# A nanobody against a Cyanovirin-N domain protein from Colletotrichum

The nanobody covered a patch of strands and adjoining loops on a Cyanovirin-N domain-containing protein from Colletotrichum. This surface combined exposed aromatic rings with small polar residues and scattered charges. All structures and outcomes here were computed by prediction, and none was measured in an assay.

Target sequence: MRMQISLSLVAAAAVQLVAAGDFSKTCNSMSYFSTTLSAKCTNTDYEPYDEDTDIDLTRCLANVGGQVVCRPGSPSFKFCDCGLAGDKKTLNCRCTDSTGTKKASSLNLDTCLSNSNGSLRC

Starting nanobody: QVQLVESGGGLVQAGGSLRLSCAASGRTSSINLVGWFRQAPGKERESVAAIDLDNGRLHYADSVKGRFTISRDNSKNTVYLQMNSLKPEDTAVYYCAAETVDYDKMIGGFDYWGQGTQVTVSS

In silico complex, binder last:
Amino acid sequence: MRMQISLSLVAAAAVQLVAAGDFSKTCNSMSYFSTTLSAKCTNTDYEPYDEDTDIDLTRCLANVGGQVVCRPGSPSFKFCDCGLAGDKKTLNCRCTDSTGTKKASSLNLDTCLSNSNGSLRC
Amino acid sequence: QVQLVESGGGLVQAGGSLRLSCAASGRTSSINLVGWFRQAPGKERESVAAIDLDNGRLHYADSVKGRFTISRDNSKNTVYLQMNSLKPEDTAVYYCAAETVDYDKMIGGFDYWGQGTQVTVSS
């Protein structure tokens, strides 16, 4: 928890700063099916509350040579079979590389996804 | 270590209903997610619906939203797929599958699959 953005800056913008990435710090109830990650994420616009949100990871991820990587600027999340690990933030995948071989890889989604005031974003 | 058995398939007229069951046995406490998939002849297998047994979250493919409902019994050993307003394009073999929690496994996806149950919707 980094938090001590100065009290005067926080007072001028009473909105809680959302860390880049690190969605798991303010989200819970994560579930992954097909290509969609779902969670409940904290919204602090007014009174804090948890909001249901989902994100289609085809907008966020790429299969690069059989490795799943975070690439929201140029996503290419195809030919992967993925599941959420027990920590509910690591995505374990088997993705096909350029030779047709399926390769195992993992991605910590905290390096890719953030909670933007109750909504999952990459 | 998990066995899944589907039942409840059959022949039904368009507009009708069927209820599929997926009975789990073995090390069922490790199951995180139960999903239903279907495969029509000559087509790729597709996701239909899933229920997260840890947090109760429900997932549906767009093609079945509002017509299909996934649920479970109190014992968590059986998952149901209620299929209403059935259409000929719902004709397929339906499979249930389970994803288990395995912190040491680097393989994603569903690990255990049933043998399938045929659903045929006549026009």

Numbering runs sequentially along each chain. Every change was made in the binder and compared with the working design, the best one so far.

## Trial 1: L33F

The modeled complex suggested that L33F greatly loosened binding. The CDR1 leucine had grazed target S31, Y32 and F33. With phenylalanine, no reliable pose emerged, perhaps because the rigid ring needed more room.

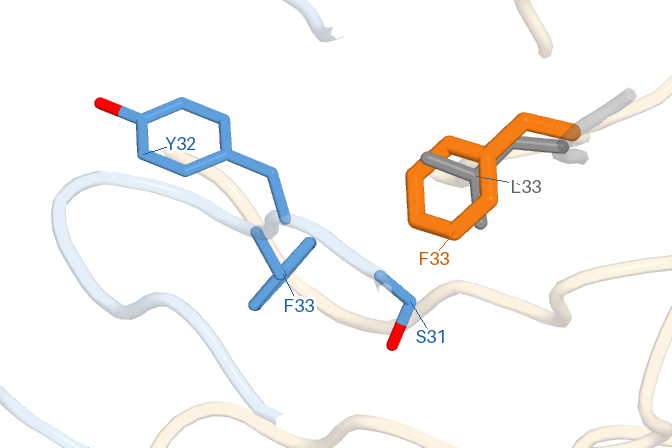
L33F beside target S31, Y32 and F33, with the old side chain gray, the new one orange and target residues blue. Only one of the repeated predictions is pictured each time, with dashes for its possible hydrogen bonds; only those that persist from model to model count as bonds in the text.

## Trial 2: G109E

G109E was a probable impairment, and a large one. This CDR3 glycine had lightly touched target C82 and G83, and the variant could not be placed with confidence. Bulk, charge or lost backbone freedom could each have been responsible.

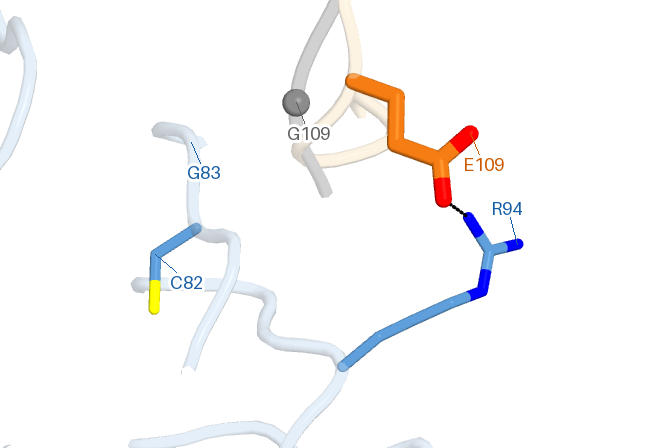
G109E with target C82, G83 and R94.

## Trial 3: H59K

With H59K installed, the binder was predicted to be far inferior. The CDR2 histidine had hydrogen-bonded to target S31 and rested against S31 and F33. Lysine gave no dependable pose, suggesting that a flexible cation could not replace a flat, polar ring.

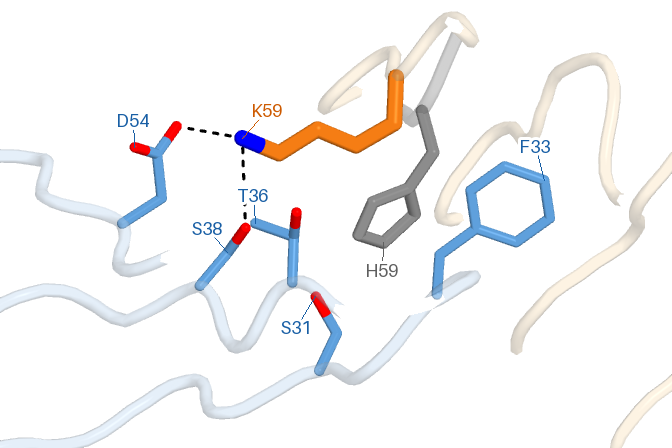
H59K with target S31, F33, T36 and S38.

## Trial 4: N32M + Y103G + G108K

The model suggested that N32M + Y103G + G108K weakened binding severely. Binder N32 had hydrogen-bonded to target K88, G108 had skimmed D81–G83, N92 and R94, and Y103 had made no lasting contact. None of the replacements held the target steadily, and their effects could not be separated.

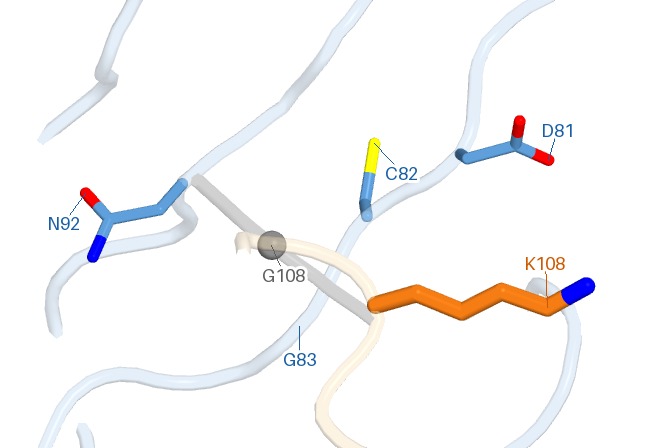
G108K with target D81, C82, G83 and N92.

## Trial 5: T100E + G108S

T100E + G108S was a likely impairment. Binder position 100 lacked stable contacts before and after. S108 hydrogen-bonded to the backbone of target D81 and leaned on C82, but binder N32 lost its bond to K88. The serine may have gained its contacts by displacing the binder.

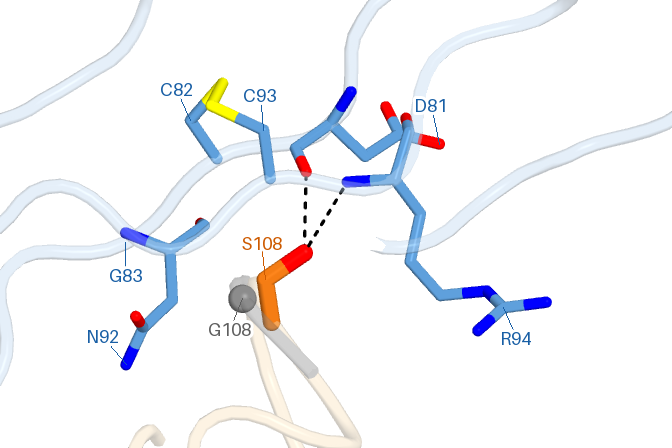
G108S with target D81–G83 and N92–R94.

## Trial 6: N32D + Y103T

Carrying N32D + Y103T, the binder was expected to be roughly equivalent. Binder D32 turned the hydrogen bond with target K88 into a salt bridge, while T103 brushed G86. Exposed charge pairs often gain little over hydration, which may explain the result. The starting sequence remained the working design.

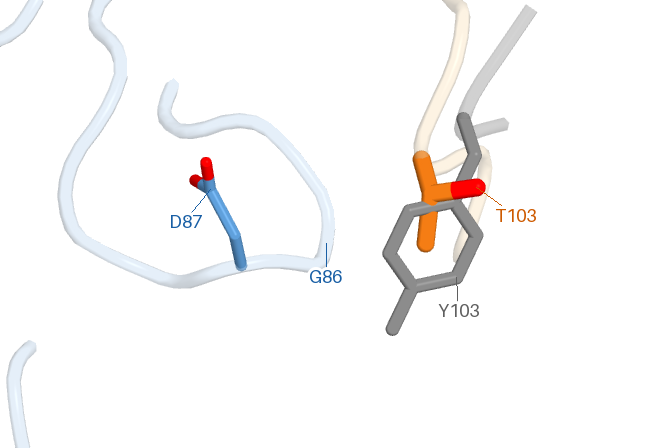
Y103T with target G86 and D87.

## Trial 7: G108P

The modeled complex indicated that G108P loosened binding greatly. Binder P108 pressed against target C82, N92, C93 and R94, where glycine had made only glancing contact. Closer packing did not help, possibly because proline restricted a backbone that needed glycine's freedom.

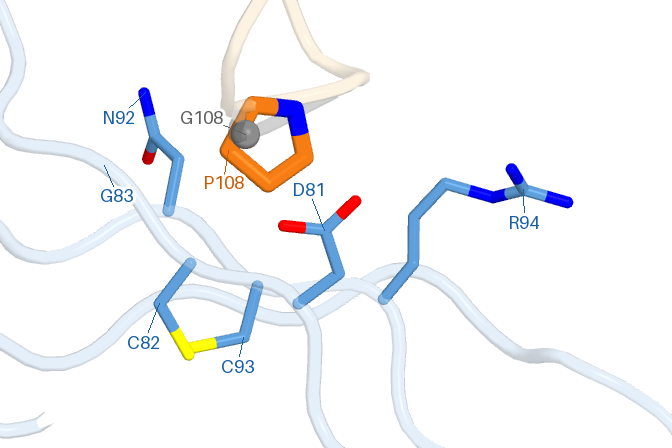
G108P with target D81–G83 and N92–R94.

## Trial 8: R57T

R57T was a probable improvement and entered the working design. The CDR2 arginine had hydrogen-bonded to the target's S29 backbone, lain against S31, S38 and A39, and formed a salt bridge with target D52. Threonine kept only the S31 packing, while binder H59 gained contact with Y32. The shorter side chain may have let CDR2 settle more comfortably.

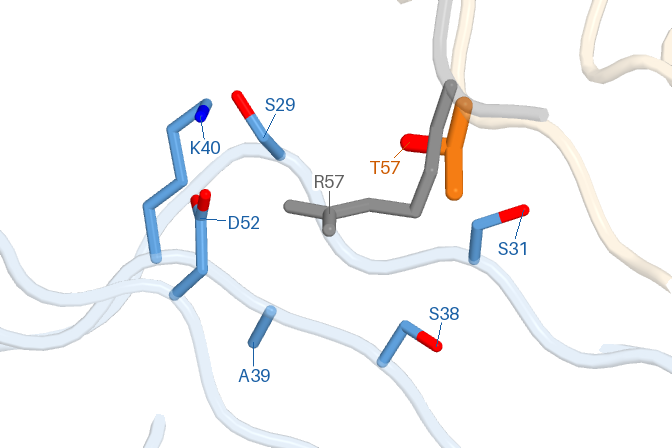
R57T with target S29, S31, S38, A39 and D52.

## Trial 9: L33F + D104M + G108S

With L33F + D104M + G108S, the predicted binder was much poorer. Binder residue 33 met target F33 as either leucine or phenylalanine, and position 104 stayed uninvolved. S108 hydrogen-bonded to target D81, but binder N32 again lost K88. L33F had been unfavorable alone, so it plausibly contributed.

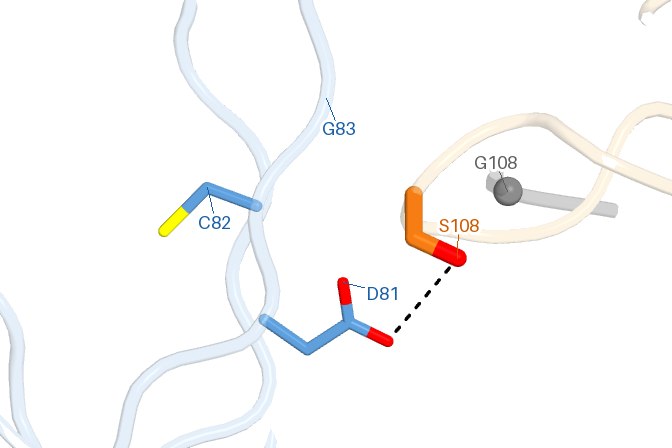
G108S with target D81, C82 and G83, the old binder superimposed on the new pose.

## Trial 10: N32M + E99Y

The model suggested that N32M + E99Y tightened binding, and both were carried forward. Binder E99 had only grazed target C82–L84, whereas Y99 lay against G83 and hydrogen-bonded to the G83 and L84 backbone. Glycine leaves the main chain accessible to a flat ring, which may have suited tyrosine.

Binder M32 traded its predecessor's hydrogen bond for packing against target K88, and binder D52 gained a salt bridge to that lysine. Neither change was tested alone.

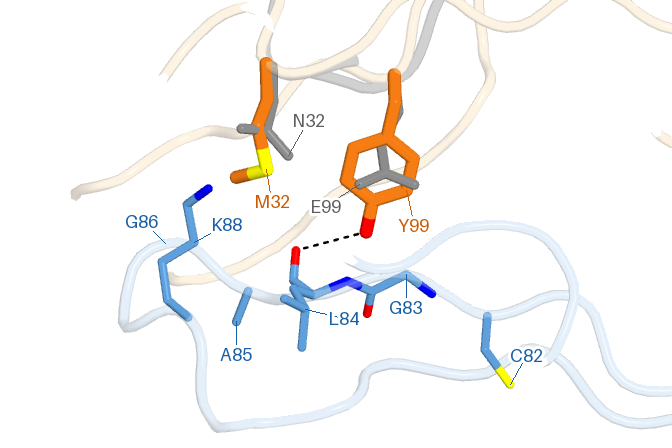
E99Y and N32M with target C82–G86 and K88.

## Trial 11: V101S + Y103S + M106F

V101S + Y103S + M106F was a likely improvement and joined the working design. Binder V101 and Y103 had rested on target G86, while M106 had contacted D87 and bonded through its backbone to N92. Of the replacements, only S103 kept even a faint contact, with N92.

The gains lay elsewhere. Binder Y99 hydrogen-bonded to target N92, and D104 met A85 and bonded to the G86 backbone. Meanwhile, binder M32 and D52 released K88, and N55 lost its bond to the S29 backbone. The changes may together have reshaped CDR3.

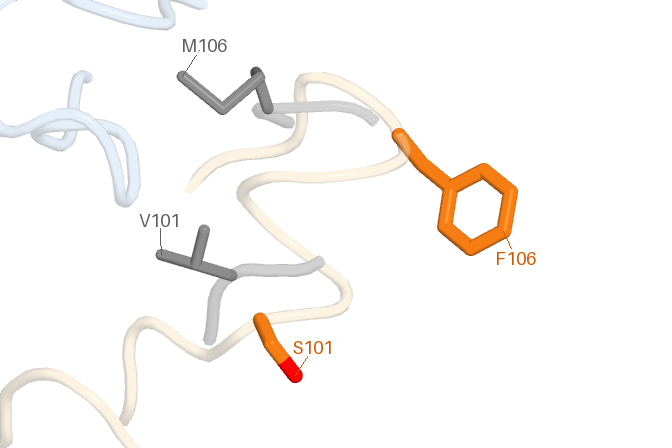
M106F and V101S, with the old binder superimposed on the new pose and no target residue close enough to draw.

## Trial 12: Y99D + D104T

With Y99D + D104T installed, the binder was predicted to be far weaker. Binder Y99 had gripped target G83 and N92, and D104 had engaged A85, G86 and N92. Neither replacement kept a steady contact, probably dismantling the CDR3 hydrogen-bond network. Binder D54 also lost its packing on K88, and F110 its backbone bond to D81, although N55 regained S29.

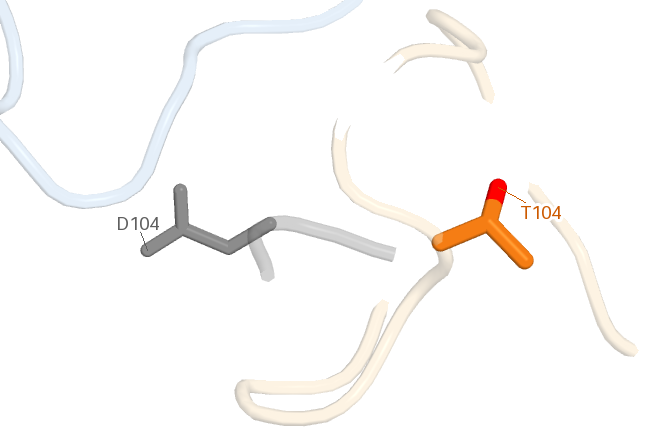
D104T, with the old binder superimposed on the new pose and no target residue within drawing range.

## Trial 13: A50V + I107Y

The modeling suggested that A50V + I107Y sharply loosened binding. Binder A50 had sat against target F33, and I107 against N92 and A104. No trustworthy pose remained. Both replacements were larger, so either might have crowded a snug site.

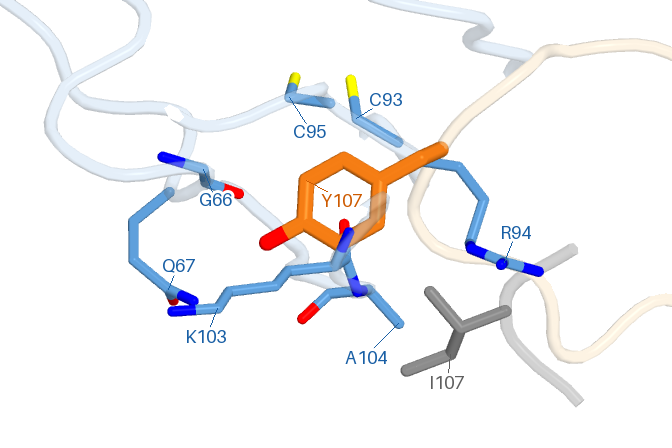
I107Y superimposed on the earlier pose, with target Q67, C93–C95, K103 and A104.

## Trial 14: L33W + T57N + Y99H

L33W + T57N + Y99H was a probable impairment of large size. Binder L33 had grazed target S31–F33, T57 had touched S31, and Y99 had held G83 and N92. The variant's placement was too uncertain to interpret, though tryptophan may have posed the same problem of bulk as phenylalanine.

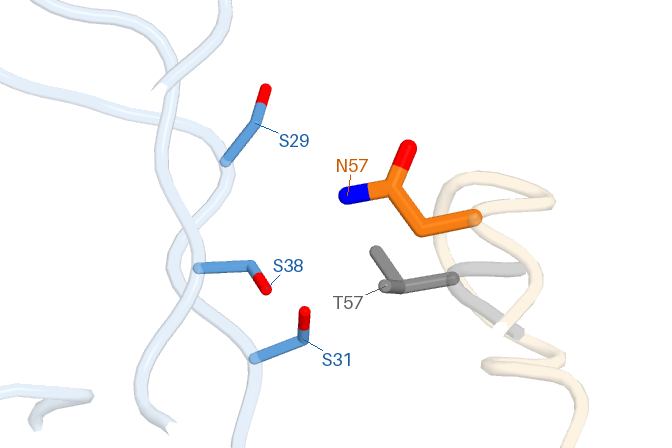
T57N with target S29, S31 and S38.

## Trial 15: D54S + D104G + G108L

With D54S + D104G + G108L, the binder was expected to be greatly inferior. Binder S54 reduced a salt bridge with target K88 to a hydrogen bond, and G104 abandoned the aspartate's network, merely brushing N92. L108 packed against target N92, R94 and A104.

Binder Y99 exchanged its N92 bond for one to the L84 backbone, F110 lost D81, and N55 regained S29. The added packing apparently could not repay the polar losses.

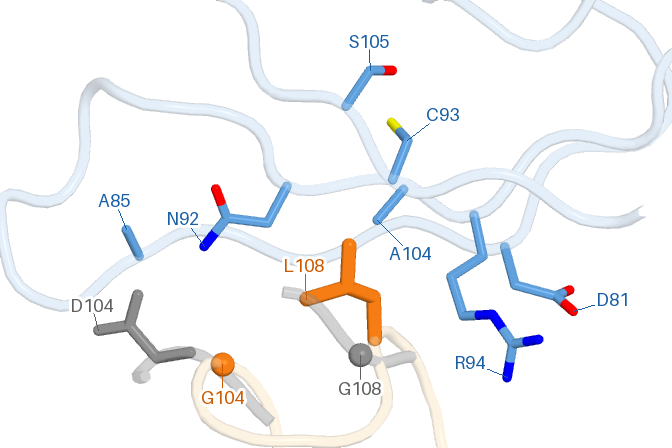
D104G and G108L with target D81, A85, N92–R94 and A104.

## What the target wants from a binder

The best design came from trial 11. It carried N32M + R57T + E99Y + V101S + Y103S + M106F and was predicted to bind far better than the start, with a confidently modeled interface.

Final nanobody: QVQLVESGGGLVQAGGSLRLSCAASGRTSSIMLVGWFRQAPGKERESVAAIDLDNGTLHYADSVKGRFTISRDNSKNTVYLQMNSLKPEDTAVYYCAAYTSDSDKFIGGFDYWGQGTQVTVSS

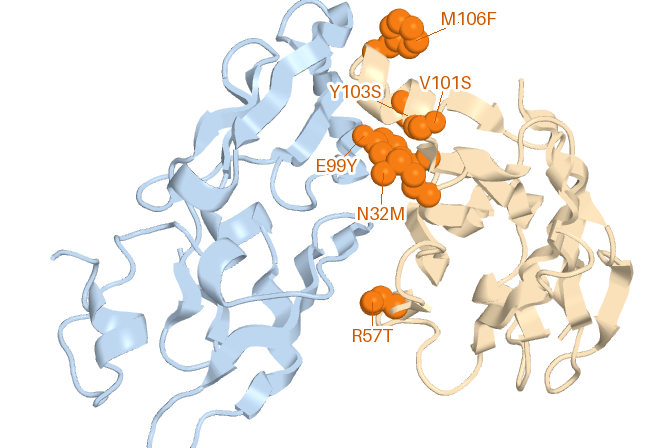
The final complex, with the target pale blue, the binder pale orange and side chains differing from the start as orange spheres.

The predictions favored enclosing target F33 with binder F37, S47, A50, H59 and F110, a mixture of rings and small side chains. Next to it, target S31 took hydrogen bonds from binder D52 and H59, with compact threonine preferred to arginine at 57. Binder N55 bonded to the M30 backbone, and acidic D54 paired with target K88.

In CDR3, the predictions favored a polar aromatic, Y99, over target G83, and a short acid, D104, beside A85 and G86. Both hydrogen-bonded to target N92, against which the aliphatic binder I107 also packed. This arrangement came with serines at binder 101 and 103 and phenylalanine at 106.

The predictions argued against large rings at binder 33, lysine at 59, glutamate at 109 and proline at 108. Every variant replacing G108 fared worse, as did those enlarging A50 and I107 or replacing Y99 or D104, although most combined several changes. Extra contacts alone were a poor guide to predicted binding.